Scientist: The target is an AA1-like domain-containing protein from Didymosphaeriaceae.

Target sequence: MAPTLAFLVSLLSLPLLSHALPTTPALPKTWTLTNFTLILSPAQNSTSISFTFTDPSPAFPTILTCTSNTTLRTQACGPRRDVLWKVSEDLGEVVLRRQMSLNSTNMGTARQATHWVDGVNVTETGAGRQYAKAEDWLFTVSSVSG

Starting minibinder: GSLTEKEYDKNGNLLFTITFSLDEDGNLYGPEAEFADPSQASDDVSALKGPRLQKTDDPNEEREYIVYVYDEDTEEYVPYIIRVTKAEILAQ

Predicted structure:
Amino acid sequence: MAPTLAFLVSLLSLPLLSHALPTTPALPKTWTLTNFTLILSPAQNSTSISFTFTDPSPAFPTILTCTSNTTLRTQACGPRRDVLWKVSEDLGEVVLRRQMSLNSTNMGTARQATHWVDGVNVTETGAGRQYAKAEDWLFTVSSVSG
Amino acid sequence: GSLTEKEYDKNGNLLFTITFSLDEDGNLYGPEAEFADPSQASDDVSALKGPRLQKTDDPNEEREYIVYVYDEDTEEYVPYIIRVTKAEILAQ
């Protein structure tokens, strides 16, 4: 790859930038949703979504209860509205976004497919059709934006 | 318009994908870097650096973005420099 070779030559000419950075790899950052519950009530034309969001990062931790009545738009959670989340309209994906750390200019993003299965994690209840994750639901951050 | 670029290591393994998007007003949305190895989305360093493009920017002016990727062989974060113009994003 000719452009990549020219790029690599430029990297060799910038050794001082390496000295300012950590010398050990970072660990994957994981967020957890607990008690994720989504209820559709067609009779009441309503949607109810709730979960607890946990980021255990030592320097920038949070535990928040997040709720919403919609899948149409991104929601914000927390007193500074600093955890962004959305359940897709087809209920097939959940996206989470949060600032990576107190000192970071990056927002991190984590995504998970929901894998709803009738009779397993999707049930009919008195309140409506319930989509629930019985166990802690782990989201690994794999992308950043500036 | 949306432009996606991929960077690979010396063995041909994907390191990251970076995507540049413009909204209807011509403002850069993102960029967003997706790492093949999620640990590279580090909270100890801002893995992606670079300026936001503005509507008033010269569409042919090059903007420089830096993505840092940890190299286990050298035990250092290696900067990968991506240069893009607004015109290149719009051409997509």
């Amino acid at each position: 790859m000719a452009p990549t070779l020219a790029f690599l030559v430029s990297l060799l000419s910038l050794p001082l930038l390496s000295h300012a950075l950590p010398t050990t790899p970072a660990l994957p950052k994981t967020w957890t949703l607990t008690n994720f519950t989504l209820i559709l009530s067609p009779a009441q034309n309503s949607t109810s979504i709730s979960f607890t969001f946990t980021d255990p990062s030592p320097a920038f931790p949070t535990i928040l209860t997040c709720t919403s009545n919609t899948t149409l738009r991104t929601q914000a959670c927390g007193p500074r509205r600093d955890v962004l989340w959305k359940v897709s309209e087809d209920l097939g994906e959940v996206v989470l976004r949060r600032q990576m750390s107190l000192n970071s200019t990056n927002m991190g993003t984590a995504r998970q497919a929901t894998h709803w299965v009738d009779g397993v994690n999707v049930t009919e209840t008195g309140a409506g059709r319930q989509y629930a994750k019985a166990e802690d639901w782990l989201f690994t951050v794999s992308s950043v934006s500036g | 318009g949306s432009l996606t670029e991929k960077e690979y290591d010396k063995n041909g393994n994907l390191l990251f994908t970076i995507t540049f998007s413009l909204d209807e007003d011509g403002n850069l949305y993102g960029p967003e870097a997706e790492f093949a190895d999620p640990s590279q989305a580090s909270d100890d360093v801002s893995a992606l650096k670079g300026p936001r493009l503005q509507k008033t920017d010269d569409p042919n002016e090059e903007r420089e973005y830096i993505v840092y990727v940890y190299d286990e062989d050298t035990e250092e974060y290696v900067p990968y420099i991506i240069r893009v113009t607004k015109a290149e994003i719009l051409a997509q």

All structures and binding effects here are predictions from modelled interfaces, not measurements.

What happens when the binder gets S to G at position 46, Y to F at position 68 and I to R at position 81?

Colleague: The design ranks worse than the start. Binder loop residue S46 hydrogen bonds to target S104 and T105, and glycine, having no side chain, loses those bonds. Binder F68 gives up the tyrosine's contact with target L21, and binder Y70 lets go of target T23 and T24. Position 81 has no lasting contact either way. Any of these losses could contribute.

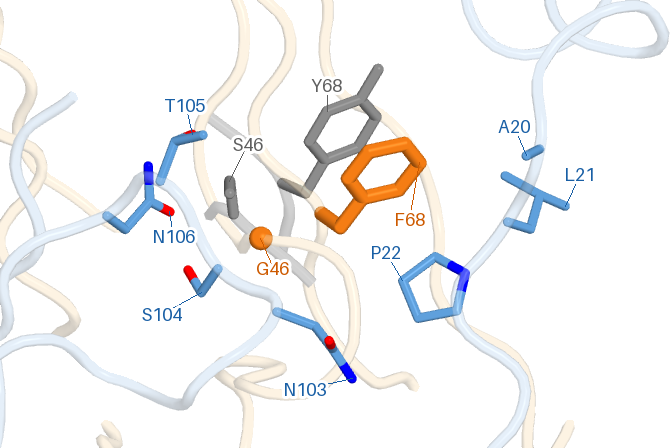
S to G at position 46 and Y to F at position 68, with old side chains gray, new ones orange and target residues, including L21, S104 and T105, blue. The close-ups each come from a single predicted structure, whose polar contacts are dashed; some don't hold up in repeat predictions, and the text doesn't count them.

Scientist: What about A to Q at position 33, D to N at position 43 and Y to F at position 77?

Colleague: That ranks far worse than the start, and no reliable bound arrangement emerges. Originally, binder A33 pairs its backbone with target V144, binder D43 forms a salt bridge with target K29, and binder Y77 rests against target L21 and P22. Asparagine lacks the charge for that bridge, which is one possible cause.

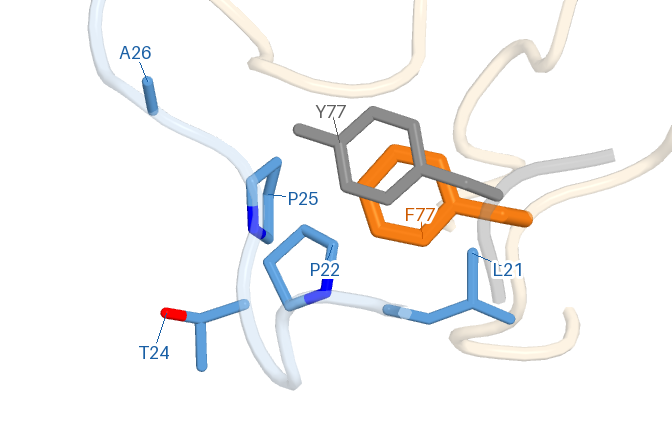
Y to F at position 77, with target L21, P22 and P25.

Scientist: And A to F at position 33 with E to N at position 75?

Colleague: The pair is predicted to be harmful. Binder F33 keeps the backbone bond to target V144 and adds one to target S143, while position 75 loses a faint contact with target T23. The binder shifts, and its D43 gains hydrogen bonds to target S101, S104 and N106 but loses the salt bridge and its backbone bond. The bulky ring may force a less favorable fit.

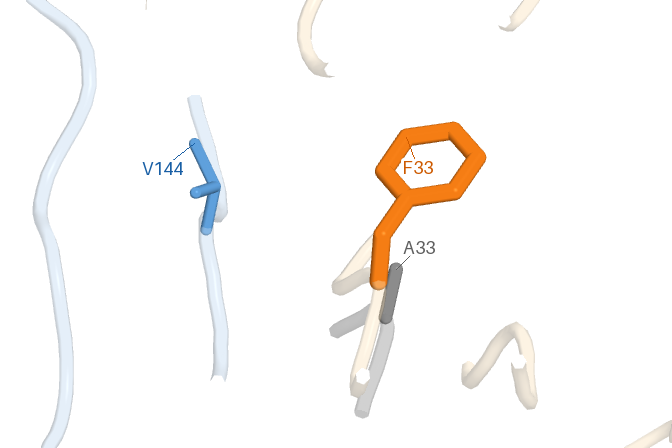
A to F at position 33, with target V144.

Scientist: Back on the starting design, how do E to Y at position 32, E to N at position 76 and I to Y at position 81 fare?

Colleague: They rank far worse, with no dependable placement on the target. Binder strand residue E32 hydrogen bonds to target S143 and lies against S145 of the same target strand, whereas the other two positions lack steady contacts. A rigid aromatic ring may be unable to reproduce the flexible glutamate's fit.

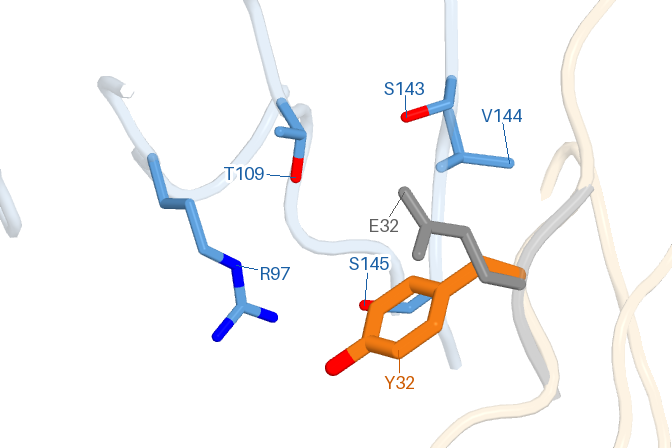
E to Y at position 32, overlaid on the earlier pose, with target S143 and S145.

Scientist: Suppose the mutations are F to L at position 35 and E to Q at position 75.

Colleague: They are predicted to be very harmful, leaving the binding mode uncertain. Binder F35 pairs its backbone with target S142 and presses against target V144, while binder E75 only grazes target T23. Leucine can make the same backbone bond, so the missing ring may matter, for packing or for supporting the binder's strand.

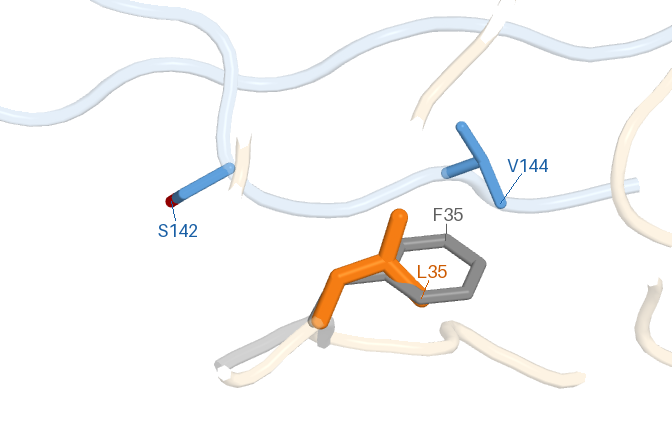
F to L at position 35, with target S142 and V144.

Scientist: What comes of Y to L at position 8, P to H at position 31 and L to S at position 48?

Colleague: This design ranks far worse than the start and yields no convincing complex. Binder loop residue L48 covers target V144 and S145, and small, polar serine would probably surrender that packing. Binder P31 brushes the target's C-terminal end, and replacing it could loosen its own loop. Binder Y8 has no steady contact.

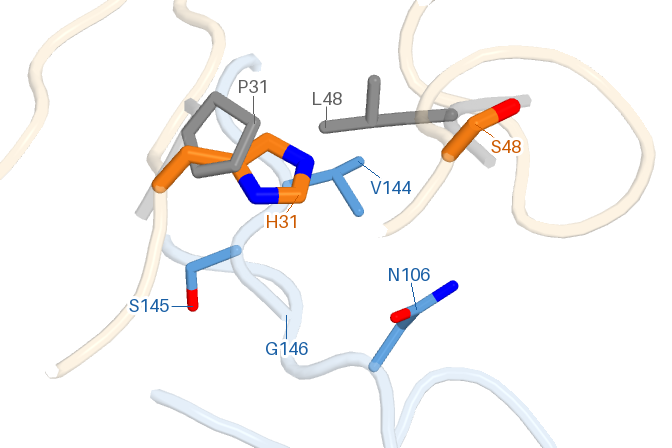
P to H at position 31 and L to S at position 48, with target N106, V144, S145 and G146.

Scientist: How about A to E at position 41 and Y to L at position 70?

Colleague: Far worse again, and the binder cannot be placed reliably. Its loop residue A41 lightly touches target M100, V141, S142 and V144, a largely nonpolar patch where a charge may be costly. Binder Y70 lies along target T23 to P25 and hydrogen bonds to that stretch's backbone, which a leucine side chain cannot do. Either mutation could be responsible.

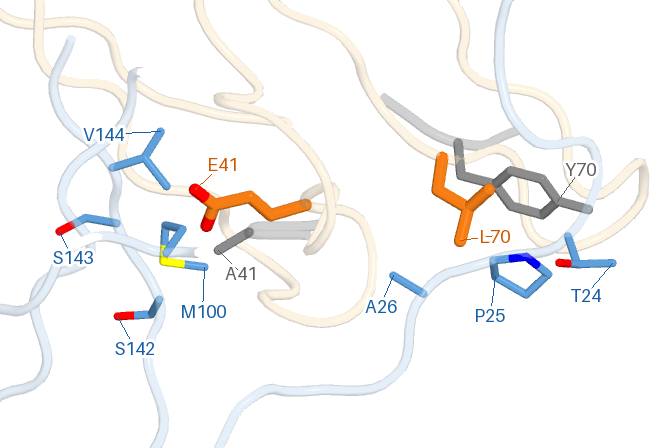
Y to L at position 70 and A to E at position 41, overlaid on the earlier pose, with target T24, P25, M100 and V144.

Scientist: What do E to K at position 75 and P to I at position 79 do?

Colleague: Together they are predicted to be very harmful, with no trustworthy pose. Both sit in one binder strand, where E75 only skims the target and P79 makes no steady contact, so the contacts do not explain the drop.

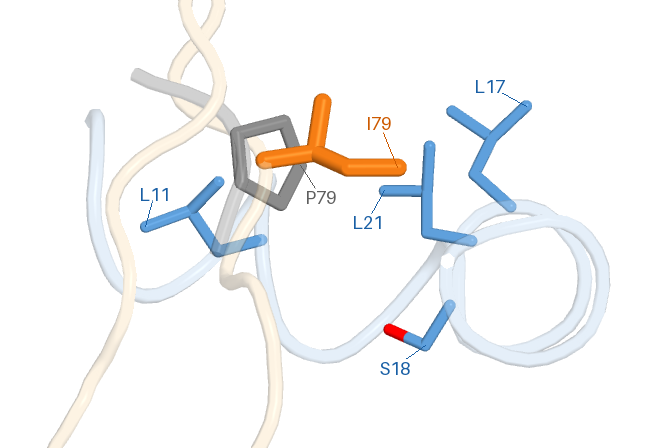
P to I at position 79, overlaid on the earlier pose, with target L17, S18 and L21.

Scientist: And A to V at position 33 with I to E at position 81?

Colleague: These are predicted to be harmless, ranking about level with the start, which remains the best design so far. Binder V33 preserves the backbone bond to target V144, and position 81 still has no steady contact. The strand pairing apparently has room for a small branched side chain.

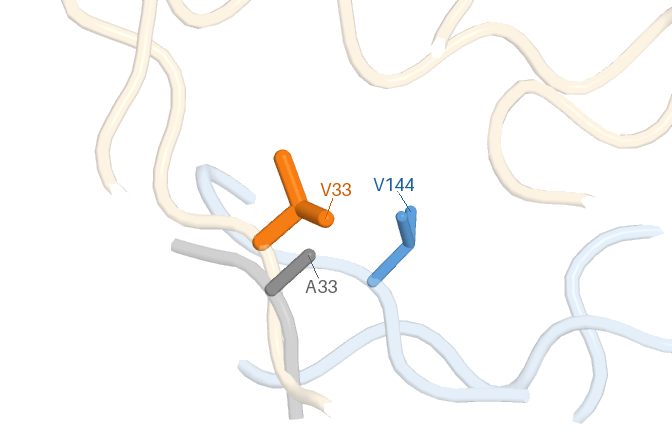
A to V at position 33, with target V144.

Scientist: Where does A to K at position 41 with I to V at position 81 land?

Colleague: It ranks far worse, without a well-defined complex. Lysine would put a charge near target M100 and V144, as glutamate would, so that patch may dislike either sign. Binder I81 has no steady contact to lose, though its mutation cannot be ruled out.

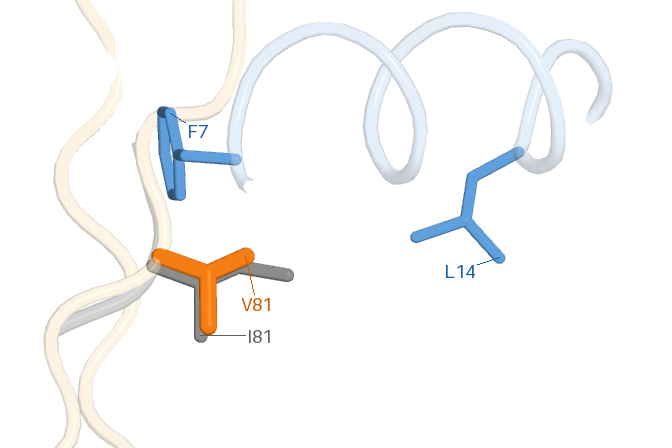
I to V at position 81, overlaid on the earlier pose, with target F7 and L14.

Scientist: What about S to D at position 46 and L to I at position 53?

Colleague: That ranks better and becomes the best design so far, so both mutations carry forward. Binder D46 retains serine's hydrogen bonds to target S104 and T105 and now also nestles against target T105 and N106. The pose shifts, and binder Y70 loses its packing with target T23. Position 53 has no steady contact before or after, so the gain plausibly comes from aspartate, a larger hydrogen bond acceptor that fits this polar loop.

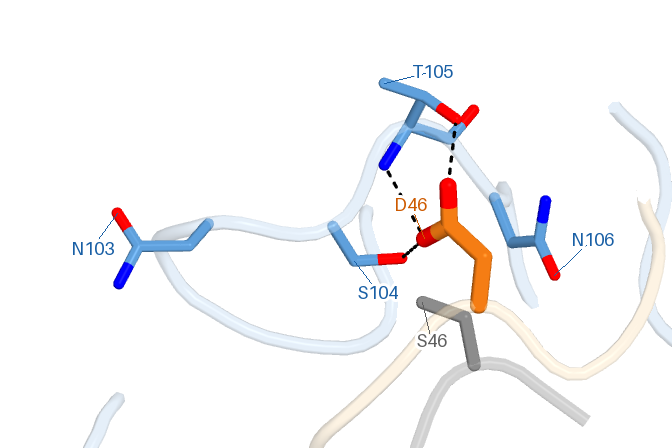
S to D at position 46, with target S104, T105 and N106.

Scientist: From there, what follows from D to Y at position 43, D to K at position 44 and D to S at position 46?

Colleague: The design ranks far worse than the best design so far. Binder Y43 and S46 lose hold of target S101 and S104 to N106, while position 44 moves from near target S101 to target L27 and P28. In the shifted pose, binder Y68 and Y77 gain contacts around target L21 to T24, but binder E34 leaves target S142 and binder P38 leaves target T140. The acidic loop seems to help position the whole interface.

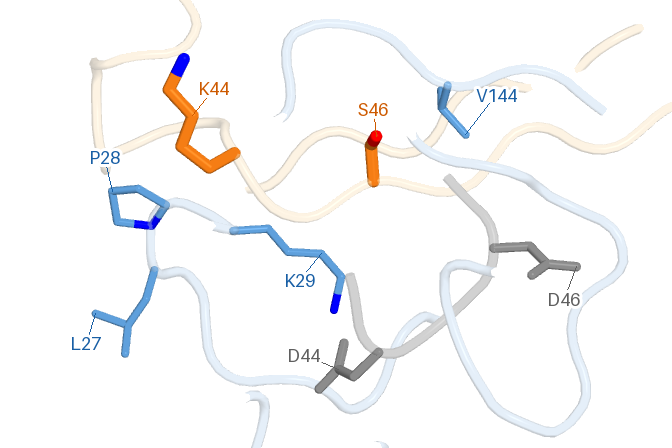
D to S at position 46 and D to K at position 44, with the old binder overlaid on the new pose and target L27, P28 and K29.

Scientist: How do E to K at position 34, A to S at position 47 and E to D at position 75 compare?

Colleague: They are predicted to be very harmful, and the docking becomes uncertain. Binder E34 hydrogen bonds to target S142, and lysine replaces a negative acceptor with a positive donor, which may break that link. Serine might also disturb the loop where binder A47 bonds through its backbone to target N106. Binder E75 has only glancing contacts.

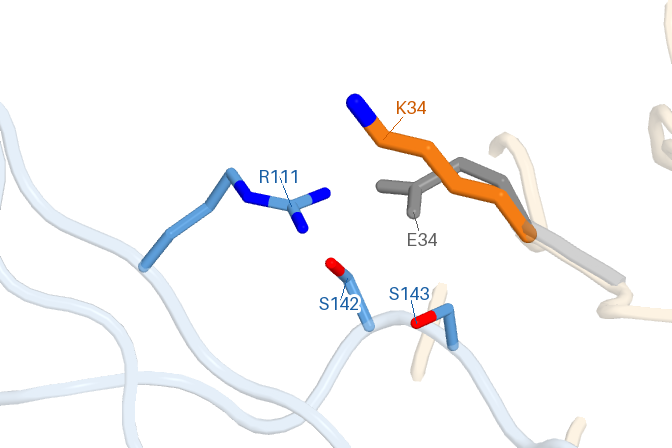
E to K at position 34, overlaid on the earlier pose, with target R111, S142 and S143.

Scientist: And A to L at position 33, D to S at position 44 and A to D at position 47?

Colleague: These rank far worse too, with no credible bound structure. Binder A33 and A47 use their backbones to reach target V144 and N106, respectively, and larger side chains could hinder that close approach. Binder D44 only brushes target S101. Their separate effects are unresolved.

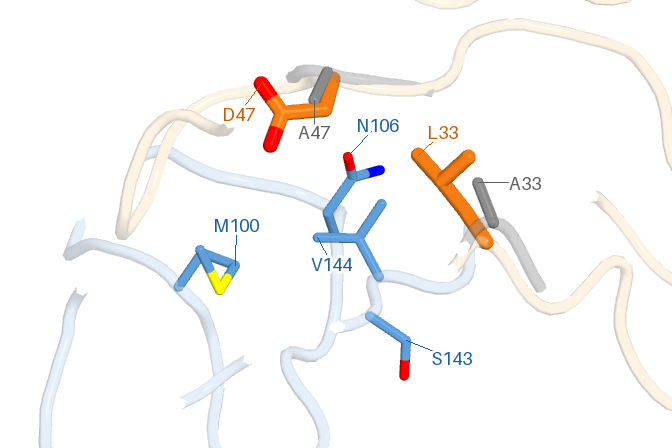
A to L at position 33 and A to D at position 47, overlaid on the earlier pose, with target N106 and V144.

Scientist: What happens with E to K at position 7, A to I at position 41 and V to E at position 78?

Colleague: The combination is predicted to be very helpful, and all three are kept in the new best design so far. Binder A41 has no steady contact in the preceding best, whereas I41 settles against target S142 as the pose shifts. Isoleucine may fill space without the charge of glutamate or lysine. Strand positions 7 and 78 have no steady target contact in either form, but could contribute indirectly.

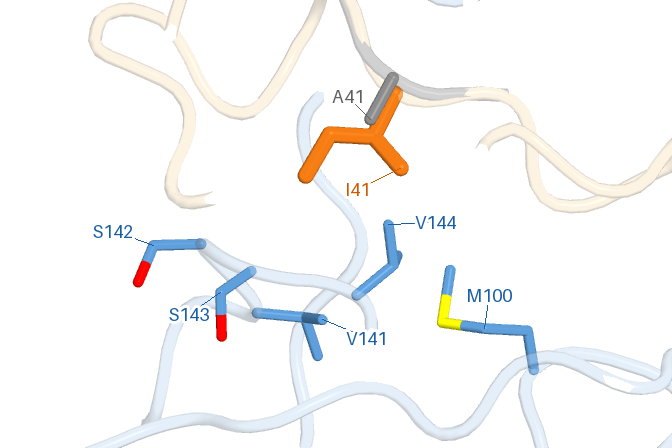
A to I at position 41, with the old binder overlaid on the new pose and target M100, S142 and V144.

Scientist: What about E to L at position 62 and Y to D at position 77?

Colleague: They are predicted to be harmless, ranking about the same, and are not kept. Neither position holds a steady contact at this stage, before or after mutation. Binder D43 loses its salt bridge to target K29 and its backbone bond to target S101, suggesting those links are dispensable here.

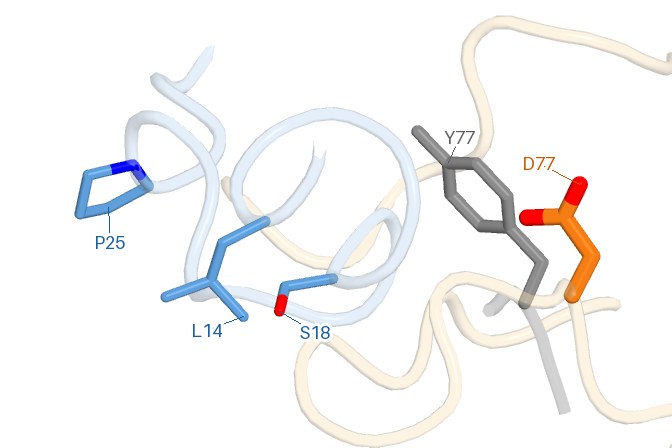
Y to D at position 77, with target L14, S18 and P25.

Scientist: Which design is best overall?

Colleague: The one carrying K7, I41, D46, I53 and E78, which ranks far better than the start and has a confidently predicted interface: GSLTEKKYDKNGNLLFTITFSLDEDGNLYGPEAEFADPSQISDDVDALKGPRIQKTDDPNEEREYIVYVYDEDTEEYEPYIIRVTKAEILAQ

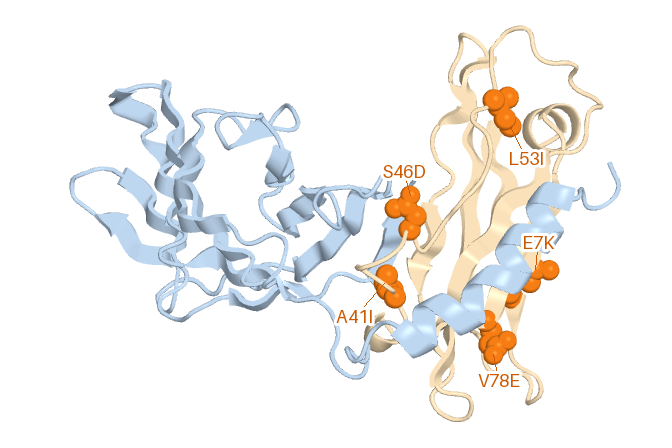
The whole final complex, with the target pale blue, the binder pale orange and side chains that differ from the start as orange spheres.

Scientist: So what does this target want from a binder?

Colleague: The predictions favor backbone pairing with its C-terminal end, where binder P31, A33 and F35 meet target G146, V144 and S142. Alongside, binder E32 and E34 hydrogen bond to target S143 and S142. That segment seems to prefer glutamates at 32 and 34, alanine or valine at 33, and an aromatic ring at 35.

In the following binder loop, they favor an uncharged, hydrophobic residue at 41, aspartate at 46 against target S104 to N106, a small residue at 47 and leucine at 48 over target V144. Binder P38 and S39 add packing, and binder D43 reaches target K29, though its salt bridge appears optional.

Designs rank worse with charge at 41, bulk at 33, glycine at 46, lysine at 34 or serine at 48, so those are choices to avoid. Because every design changes several residues at once, these preferences remain inferences.